Tuning a nanobody against a PadR-family transcription regulator

The target is a transcription regulator containing a PadR N-terminal domain: MIPLARLTPATVDVLRVLLDDGASVWGMLVIKRTGRPAGSVYPILERLEGAGWVASSWEPDTDRSGPRRRLYELTGDGAQAARSAVERFDAAALAKAPKTAKRPTAAAVRLSGAEARA

The starting binder is a nanobody of 121 residues: QVQLVESGGGVVQPGRSLRLSCAASGFTSRWSLSGWYRQAPGKQRELVASIYDSSGNTNYADSVKGRFTISRDNSKNTMYLQMNSLKPEDTAVYYCAKRVVPKPGLRIIYWGQGTQVTVSS

A model of the two together, with the target as the first chain:
């Protein structure tokens, strides 16, 4: 298995979906869960498969019409690496945020979109 | 909803120690990351230390490595910052924070109100 030199936010989002679902998932579910476009998600999944983090298979025969779905899951080593990589990414992102000099306020819950896409 | 309450700040002489506590309540997620920030007057807020809630993995700013220790009591949902060998440069308002990921691509940071730490003769 090959370590990835750098993780993008999009790659981390894909890894969270794979870790959270714990089972094989189809690419459309990854797109839906991450909110990222197919043109971003599928190349990420292919790079992860090429690095040995992810394995794919075709769904078995079904009554469902249309093309067979390609299912993705973390390998055993891939799951371990993915968990570690996401934690490192989160720690680094926390060290850099916030970038503006604002006074922190609030014991109350606030939903902030400022970090949603970083 | 997450609520954070800091305690343990005060005025101390250089070379002394303080222990900050942050009690957390409310919602958390698998991807919770807890941390301490500090902000000195006229300066930008900086991350001092962080701990991943599930794994216990820690990170430190270079300026505090070897002097500060972040830890967590899982049973009390409480995070600590042990600050040893305090220097005047450590004078700041210290804030606890919790970063959660409710769903992929969404990140929310909750902040405490802050506690003052003053290191002076």

The site lies mainly on the target's helices. One stretch presents Asp13, Arg16, Leu19 and Asp20, while another runs from Val86 through the acidic Glu87 and Asp90 to the nonpolar Ala91, Leu94 and Ala95. Numbering is sequential along each chain and follows no antibody scheme. All structures here are computed, so read every effect on binding as a prediction. Each round mutates the baseline, meaning the best design so far.

Round 1. The mutation is asparagine 57 to aspartate in CDR2, where the asparagine hydrogen-bonds to target Glu87. Carrying it, the modelled complex appears less stable than the baseline. The variant cannot be placed reliably on the target, so its contacts are unknown. A likely reason for the loss is that aspartate replaces a hydrogen-bond donor with a negative charge beside an acidic residue.

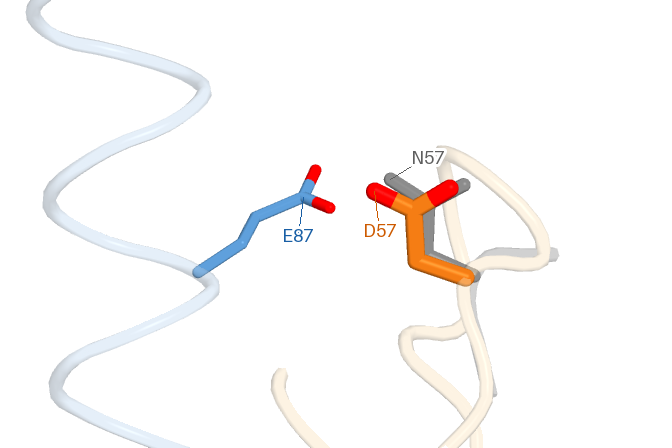
Asparagine 57 to aspartate, overlaid on the earlier pose near target Glu87, with the old side chain gray, the new one orange and the target blue. The close-ups each come from a single predicted structure, whose polar contacts are dashed; the description keeps to bonds found in a majority of the models.

Round 2. Serine 55 to lysine and asparagine 59 to isoleucine in CDR2 join leucine 106 to valine in CDR3. Binder Ser55 hydrogen-bonds to target Glu87, while the other two only graze target Ala91 and Ser112, respectively. The predicted interface is plausibly less stable, and the baseline stands. No dependable pose emerges. Lysine may be too long to replace serine's bond despite its complementary charge, but the three effects cannot be separated.

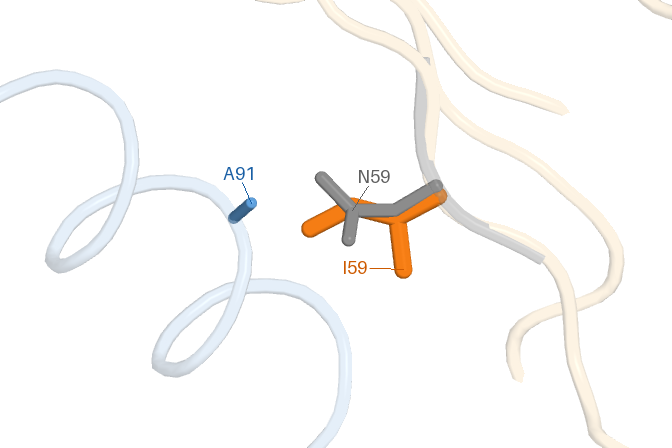
Asparagine 59 to isoleucine, overlaid on the earlier pose beside target Ala91.

Round 3. Leucine 33 to lysine changes a CDR1 residue that rests against target Asp90 and Leu94. This is predicted to render the binder less potent at binding, so leucine stays. The variant's placement is uncertain. Although lysine could in principle pair with the aspartate, it probably suits the neighboring nonpolar surface poorly.

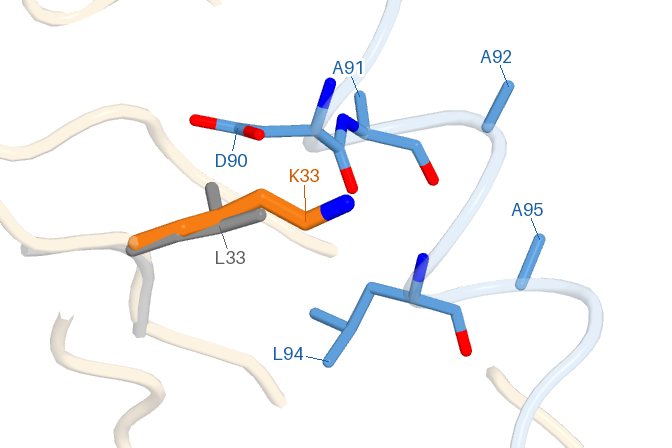
Leucine 33 to lysine, overlaid on the earlier pose with target Asp90, Ala91 and Leu94.

Round 4. Tryptophan 31 to tyrosine in CDR1 accompanies tyrosine 52 to lysine in CDR2. The tryptophan lies against target Arg16, Leu19, Asp20 and Val86, hydrogen-bonding to Asp20. Binder Tyr52 contacts target Glu87 and Asp90, hydrogen-bonding to the latter. The prediction is a worse binder, and both mutations are dropped. There is no trustworthy structure to inspect, though disturbed aromatic packing at either position could be responsible.

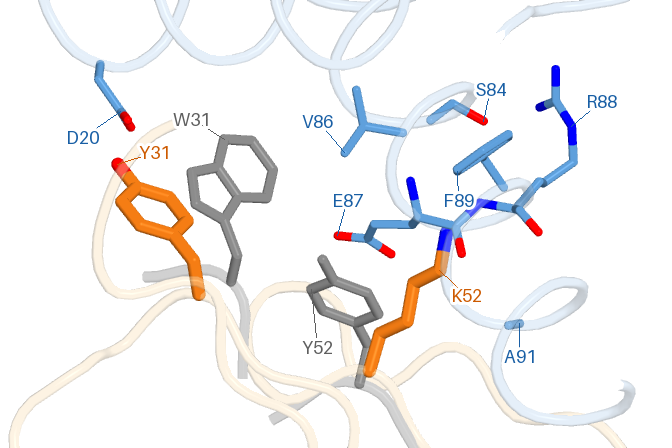
Tryptophan 31 to tyrosine and tyrosine 52 to lysine, overlaid on the earlier pose near target Asp20, Val86 and Glu87.

Round 5. Leucine 33 to isoleucine reshapes the side chain touching target Asp90 and Leu94. With this mutation, the modelled complex appears far more stable and becomes the baseline. Binder Ile33 keeps both contacts and adds target Ala91. The two amino acids are equal in size and both nonpolar, so the gain probably comes from shape: branching closer to the backbone seems to fit this helix better.

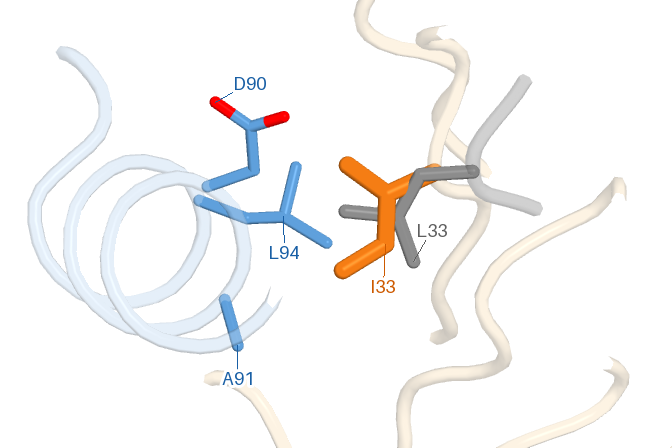
Leucine 33 to isoleucine, with target Asp90, Ala91 and Leu94.

Round 6. The mutations are arginine 30 to serine in CDR1 and arginine 107 to lysine in CDR3. Binder Arg30 forms a salt bridge with target Asp20 and a hydrogen bond to the backbone of target Leu19. Binder Arg107 pairs with target Asp13 and shares a backbone hydrogen bond with target Leu111. Both also sit near target arginines. The computed interface is plausibly much less stable, and the pair is set aside. With no reliable pose, the loss of Arg30's polar contacts is only one possible cause.

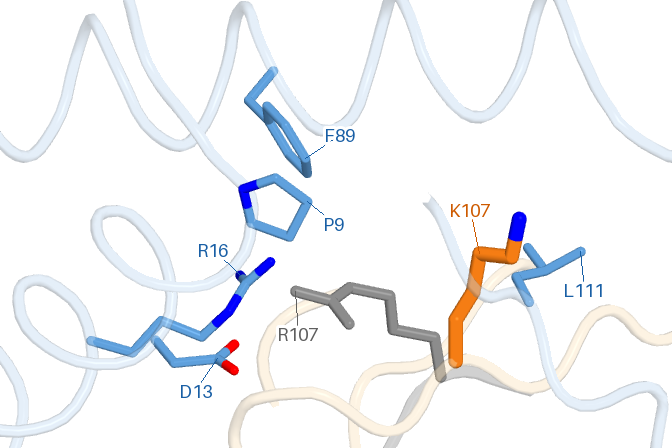
Arginine 107 to lysine, overlaid on the earlier pose near target Asp13, Arg16 and Leu111.

Round 7. Tryptophan 31 to phenylalanine and tyrosine 52 to phenylalanine change the rings that hydrogen-bond to target Asp20 and Asp90, respectively. By prediction, this is probably a far worse binder, so the baseline holds. The new contacts are unresolved. Both positions stay aromatic but lose a hydrogen-bond donor, suggesting that at least one of those donors matters.

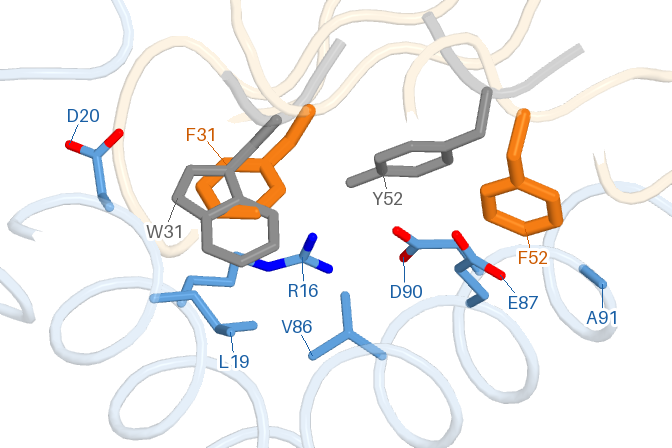
Tryptophan 31 and tyrosine 52 each changed to phenylalanine, with target Arg16, Asp20, Glu87 and Asp90.

Round 8. Isoleucine 33 to lysine comes with arginine 99 to glutamate in CDR3. The isoleucine covers target Asp90, Ala91 and Leu94, while the arginine forms a salt bridge with that aspartate and leans on that leucine. Together the mutations are expected to make binding far weaker, and neither is kept. Modelling settles on no clear pose. Glutamate would plausibly repel target Asp90, while lysine again brings charge to a largely nonpolar contact.

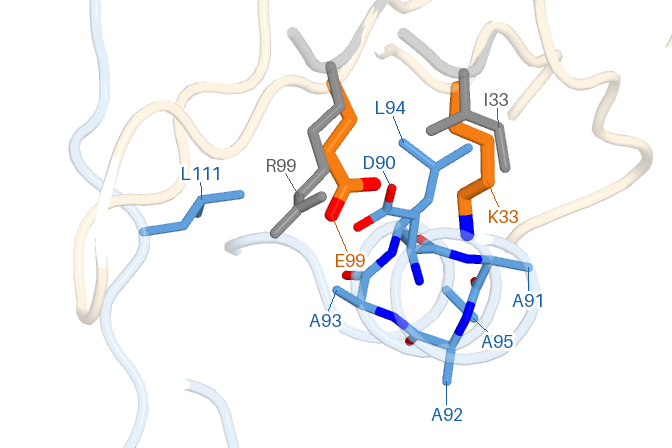
Arginine 99 to glutamate and isoleucine 33 to lysine, overlaid on the earlier pose near target Asp90, Ala91 and Leu94.

Round 9. This round combines arginine 30 to lysine, tyrosine 52 to phenylalanine and, in CDR3, isoleucine 108 to leucine. On the target, the arginine engages Leu19 and Asp20, the tyrosine Glu87 and Asp90, and the isoleucine Ala108. Carrying all three, the modelled complex appears far less stable than the baseline, which remains. Its geometry is too uncertain to read. Phenylalanine at position 52 is shared with round 7, which casts suspicion on the missing hydroxyl without isolating it.

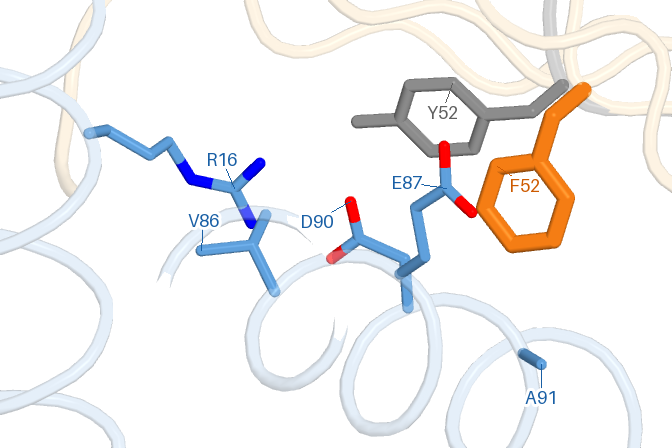
Tyrosine 52 to phenylalanine, with target Glu87, Asp90 and Ala91.

Round 10. CDR3 receives glycine 105 to histidine, arginine 107 to tyrosine and isoleucine 109 to leucine. The glycine backbone and the arginine side chain both engage target Asp13, with the arginine also near target Arg16 and Arg36. The isoleucine touches target Val109 and Leu111. The predicted interface is plausibly more stable, and all three enter the baseline. Binder His105 hydrogen-bonds to the backbone of target Thr34, and binder Tyr107 to target Asp13. The new leucine retains target Leu111, and binder Leu106 reaches target Ala114. Tyrosine may relieve repulsion between positive charges while still engaging the aspartate, though the credit belongs to the group.

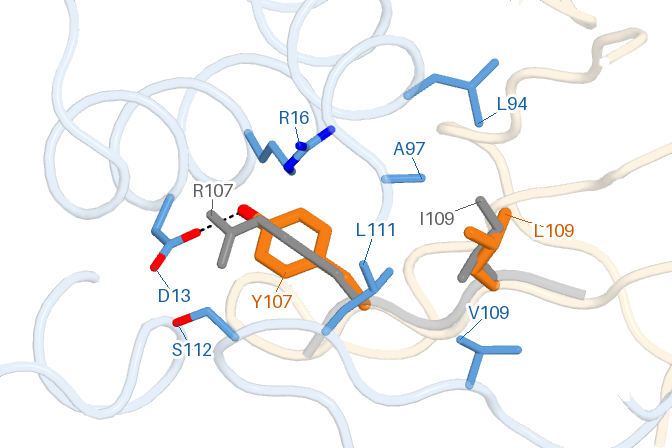
Arginine 107 to tyrosine and isoleucine 109 to leucine, with target Asp13, Arg16, Val109 and Leu111.

Round 11. Tryptophan 31 to phenylalanine is paired with histidine 105 to glycine. The tryptophan contacts target Arg16, Leu19, Asp20 and Val86, and the histidine bonds to the backbone of target Thr34. The variant is predicted to be a better binder and becomes the baseline. In a shifted pose, binder Phe31 gives up target Asp20 but keeps the other contacts, and the restored glycine again bonds to target Asp13. Binder Tyr107 moves its hydrogen bond from target Asp13 to Arg16, and binder Leu106 leaves target Ala114. The tryptophan's hydrogen bond thus seems dispensable here, pointing further toward position 52 as the trouble in round 7.

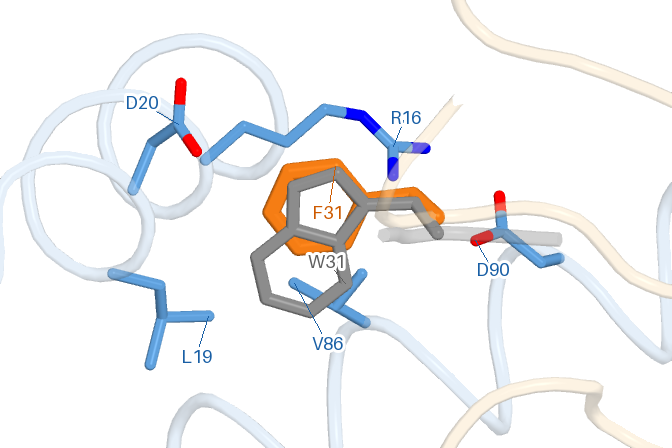
Tryptophan 31 to phenylalanine, with target Arg16, Leu19, Asp20 and Val86.

Round 12. The mutations are phenylalanine 31 to tryptophan, tyrosine 52 to histidine and tyrosine 107 to alanine. The phenylalanine sits against target Arg16, Leu19 and Val86, and the tyrosines hydrogen-bond to target Asp90 and Arg16, respectively. Modelling suggests these render the binder less potent, so they are discarded. The pose moves, and tryptophan regains target Asp20. Histidine bonds to the backbone of target Glu87, alanine meets target Val109 and Leu111, and further contacts form elsewhere. These additions apparently fail to offset the lost tyrosine bonds, although the larger ring at position 31 may also contribute.

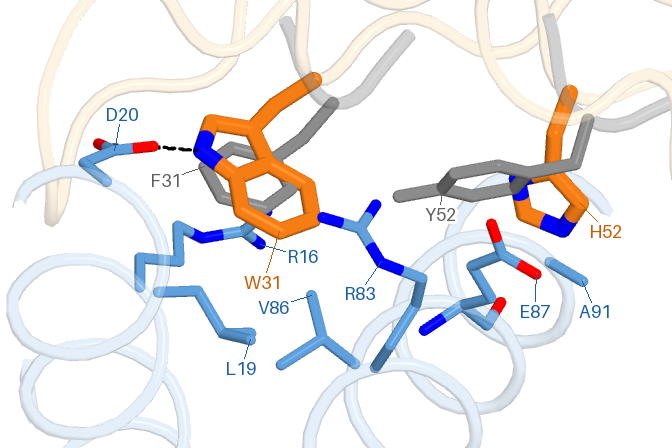
Phenylalanine 31 to tryptophan and tyrosine 52 to histidine, with target Arg16, Asp20, Val86 and Glu87.

Round 13. Proline 104 to threonine alters a CDR3 residue nestled against target Asp13 and Thr34. With threonine, the computed complex appears far less stable, and proline is retained. No credible pose is available. Proline restricts the backbone, so it may hold the loop in a useful shape as well as supplying contacts of its own.

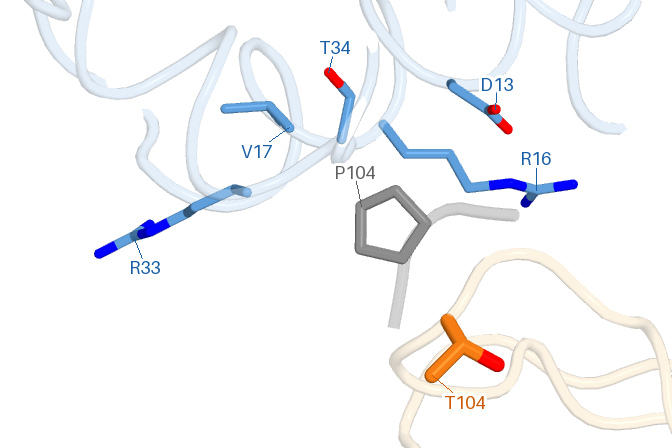
Proline 104 to threonine, overlaid on the earlier pose near target Asp13, Val17 and Thr34.

Round 14. Tyrosine 52 to phenylalanine, tyrosine 107 to alanine and isoleucine 108 to glutamate are made together. The tyrosines bond to target Asp90 and Arg16, while the isoleucine now has no consistent partner. The modelled interface is plausibly far less stable, leaving the baseline unchanged. The binder shifts, with Phe52 touching target Glu87 and Ala91 and the other new residues only skimming the surface. Binder Phe31 gains target Asp20, but positions 33 and 52 both lose target Asp90. A looser hold on that aspartate is a likely contributor.

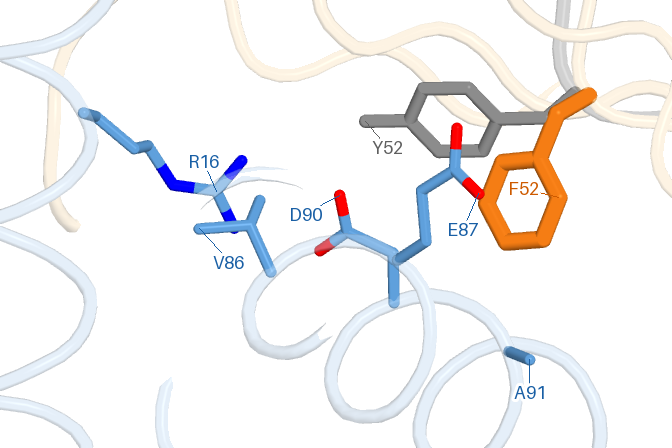
Tyrosine 52 to phenylalanine, with target Val86, Glu87, Asp90 and Ala91.

Round 15. Serine 34 to isoleucine in CDR1 accompanies tyrosine 110 to histidine in CDR3. The serine just brushes target Leu94, and the tyrosine makes no lasting contact. The prediction marks this as probably a much worse binder, and it is not carried forward. The new residues make only glancing contact, while the pose shifts and binder Pro104 loses target Thr34. Contacts at the mutated positions do not explain so large an effect.

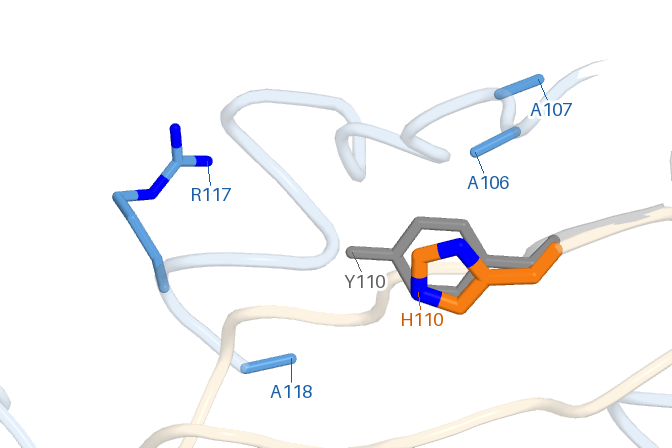
Tyrosine 110 to histidine, with target Ala106, Ala107, Arg117 and Ala118.

Round 16. Tyrosine 52 to serine and tyrosine 107 to glycine replace the side chains that hydrogen-bond to target Asp90 and Arg16. The pair is expected to leave the binder less potent, so both tyrosines stay. In the altered pose, serine bonds to target Glu87 but misses Asp90, glycine has no persistent contact, and binder Arg99 picks up target Ala93. The small residues probably lack the reach and surface of the rings.

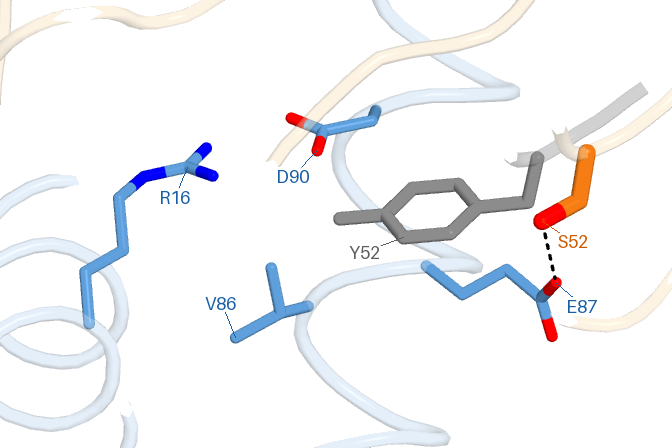
Tyrosine 52 to serine, with target Val86, Glu87 and Asp90.

Round 17. Phenylalanine 31 to asparagine changes the residue lying against target Arg16, Leu19 and Val86. Carrying it, the modelled complex appears far less stable, and the baseline is kept. Asparagine scarcely reaches target Asp20. As the pose moves, binder Arg30, Pro104 and Tyr107 lose their respective contacts with target Asp20, Thr34 and Arg16. The ring therefore seems to anchor the binder and help position its other contacts.

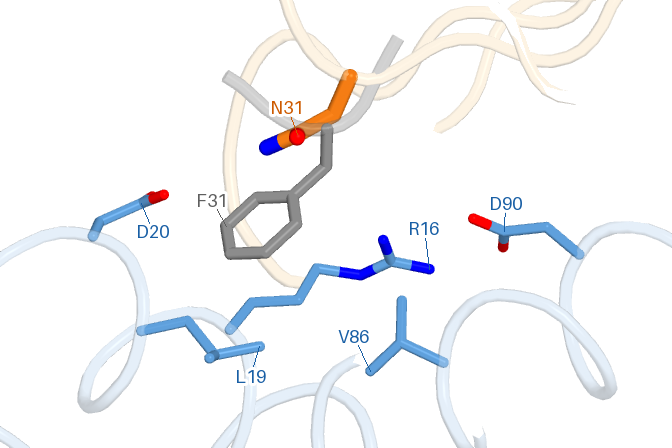
Phenylalanine 31 to asparagine, with target Arg16, Leu19, Asp20 and Val86.

The best design overall is the baseline set in round 11: QVQLVESGGGVVQPGRSLRLSCAASGFTSRFSISGWYRQAPGKQRELVASIYDSSGNTNYADSVKGRFTISRDNSKNTMYLQMNSLKPEDTAVYYCAKRVVPKPGLYILYWGQGTQVTVSS

It differs from the start by tryptophan 31 to phenylalanine, leucine 33 to isoleucine, arginine 107 to tyrosine and isoleucine 109 to leucine. It is predicted to bind far better than the start, and its interface is modelled with confidence.

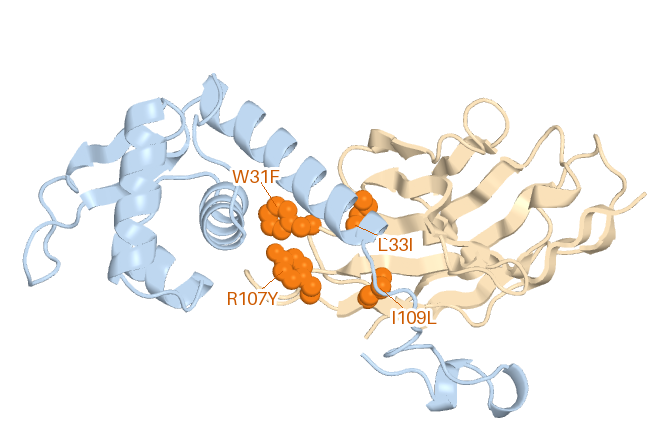
The whole final complex, with the target pale blue, the binder pale orange and the side chains that differ from the start as orange spheres.

The predictions favor a binder with closely fitted nonpolar side chains in CDR1: phenylalanine at 31 against target Arg16, Leu19 and Val86, and isoleucine at 33 against target Asp90, Ala91 and Leu94. The isoleucine is the only gain traced to a single mutation. The binder's framework residues Tyr37 and Leu47, never varied, also cover target Leu94.

Around this core, the favored design meets the target's acids with hydrogen-bond donors and positive charge. Binder Tyr52 and Arg99 engage target Asp90, while binder Ser55 and Asn57 engage target Glu87. Every variant lacking Tyr52 fares worse, though each also carries other mutations. In CDR3, the predictions favor Pro104 and Gly105 beside target Asp13, with a neutral Tyr107 beside target Arg16, although only the proline is tested alone. They argue against an acid at binder position 57, lysine at 33, a small polar residue at 31 and threonine in place of the proline at 104.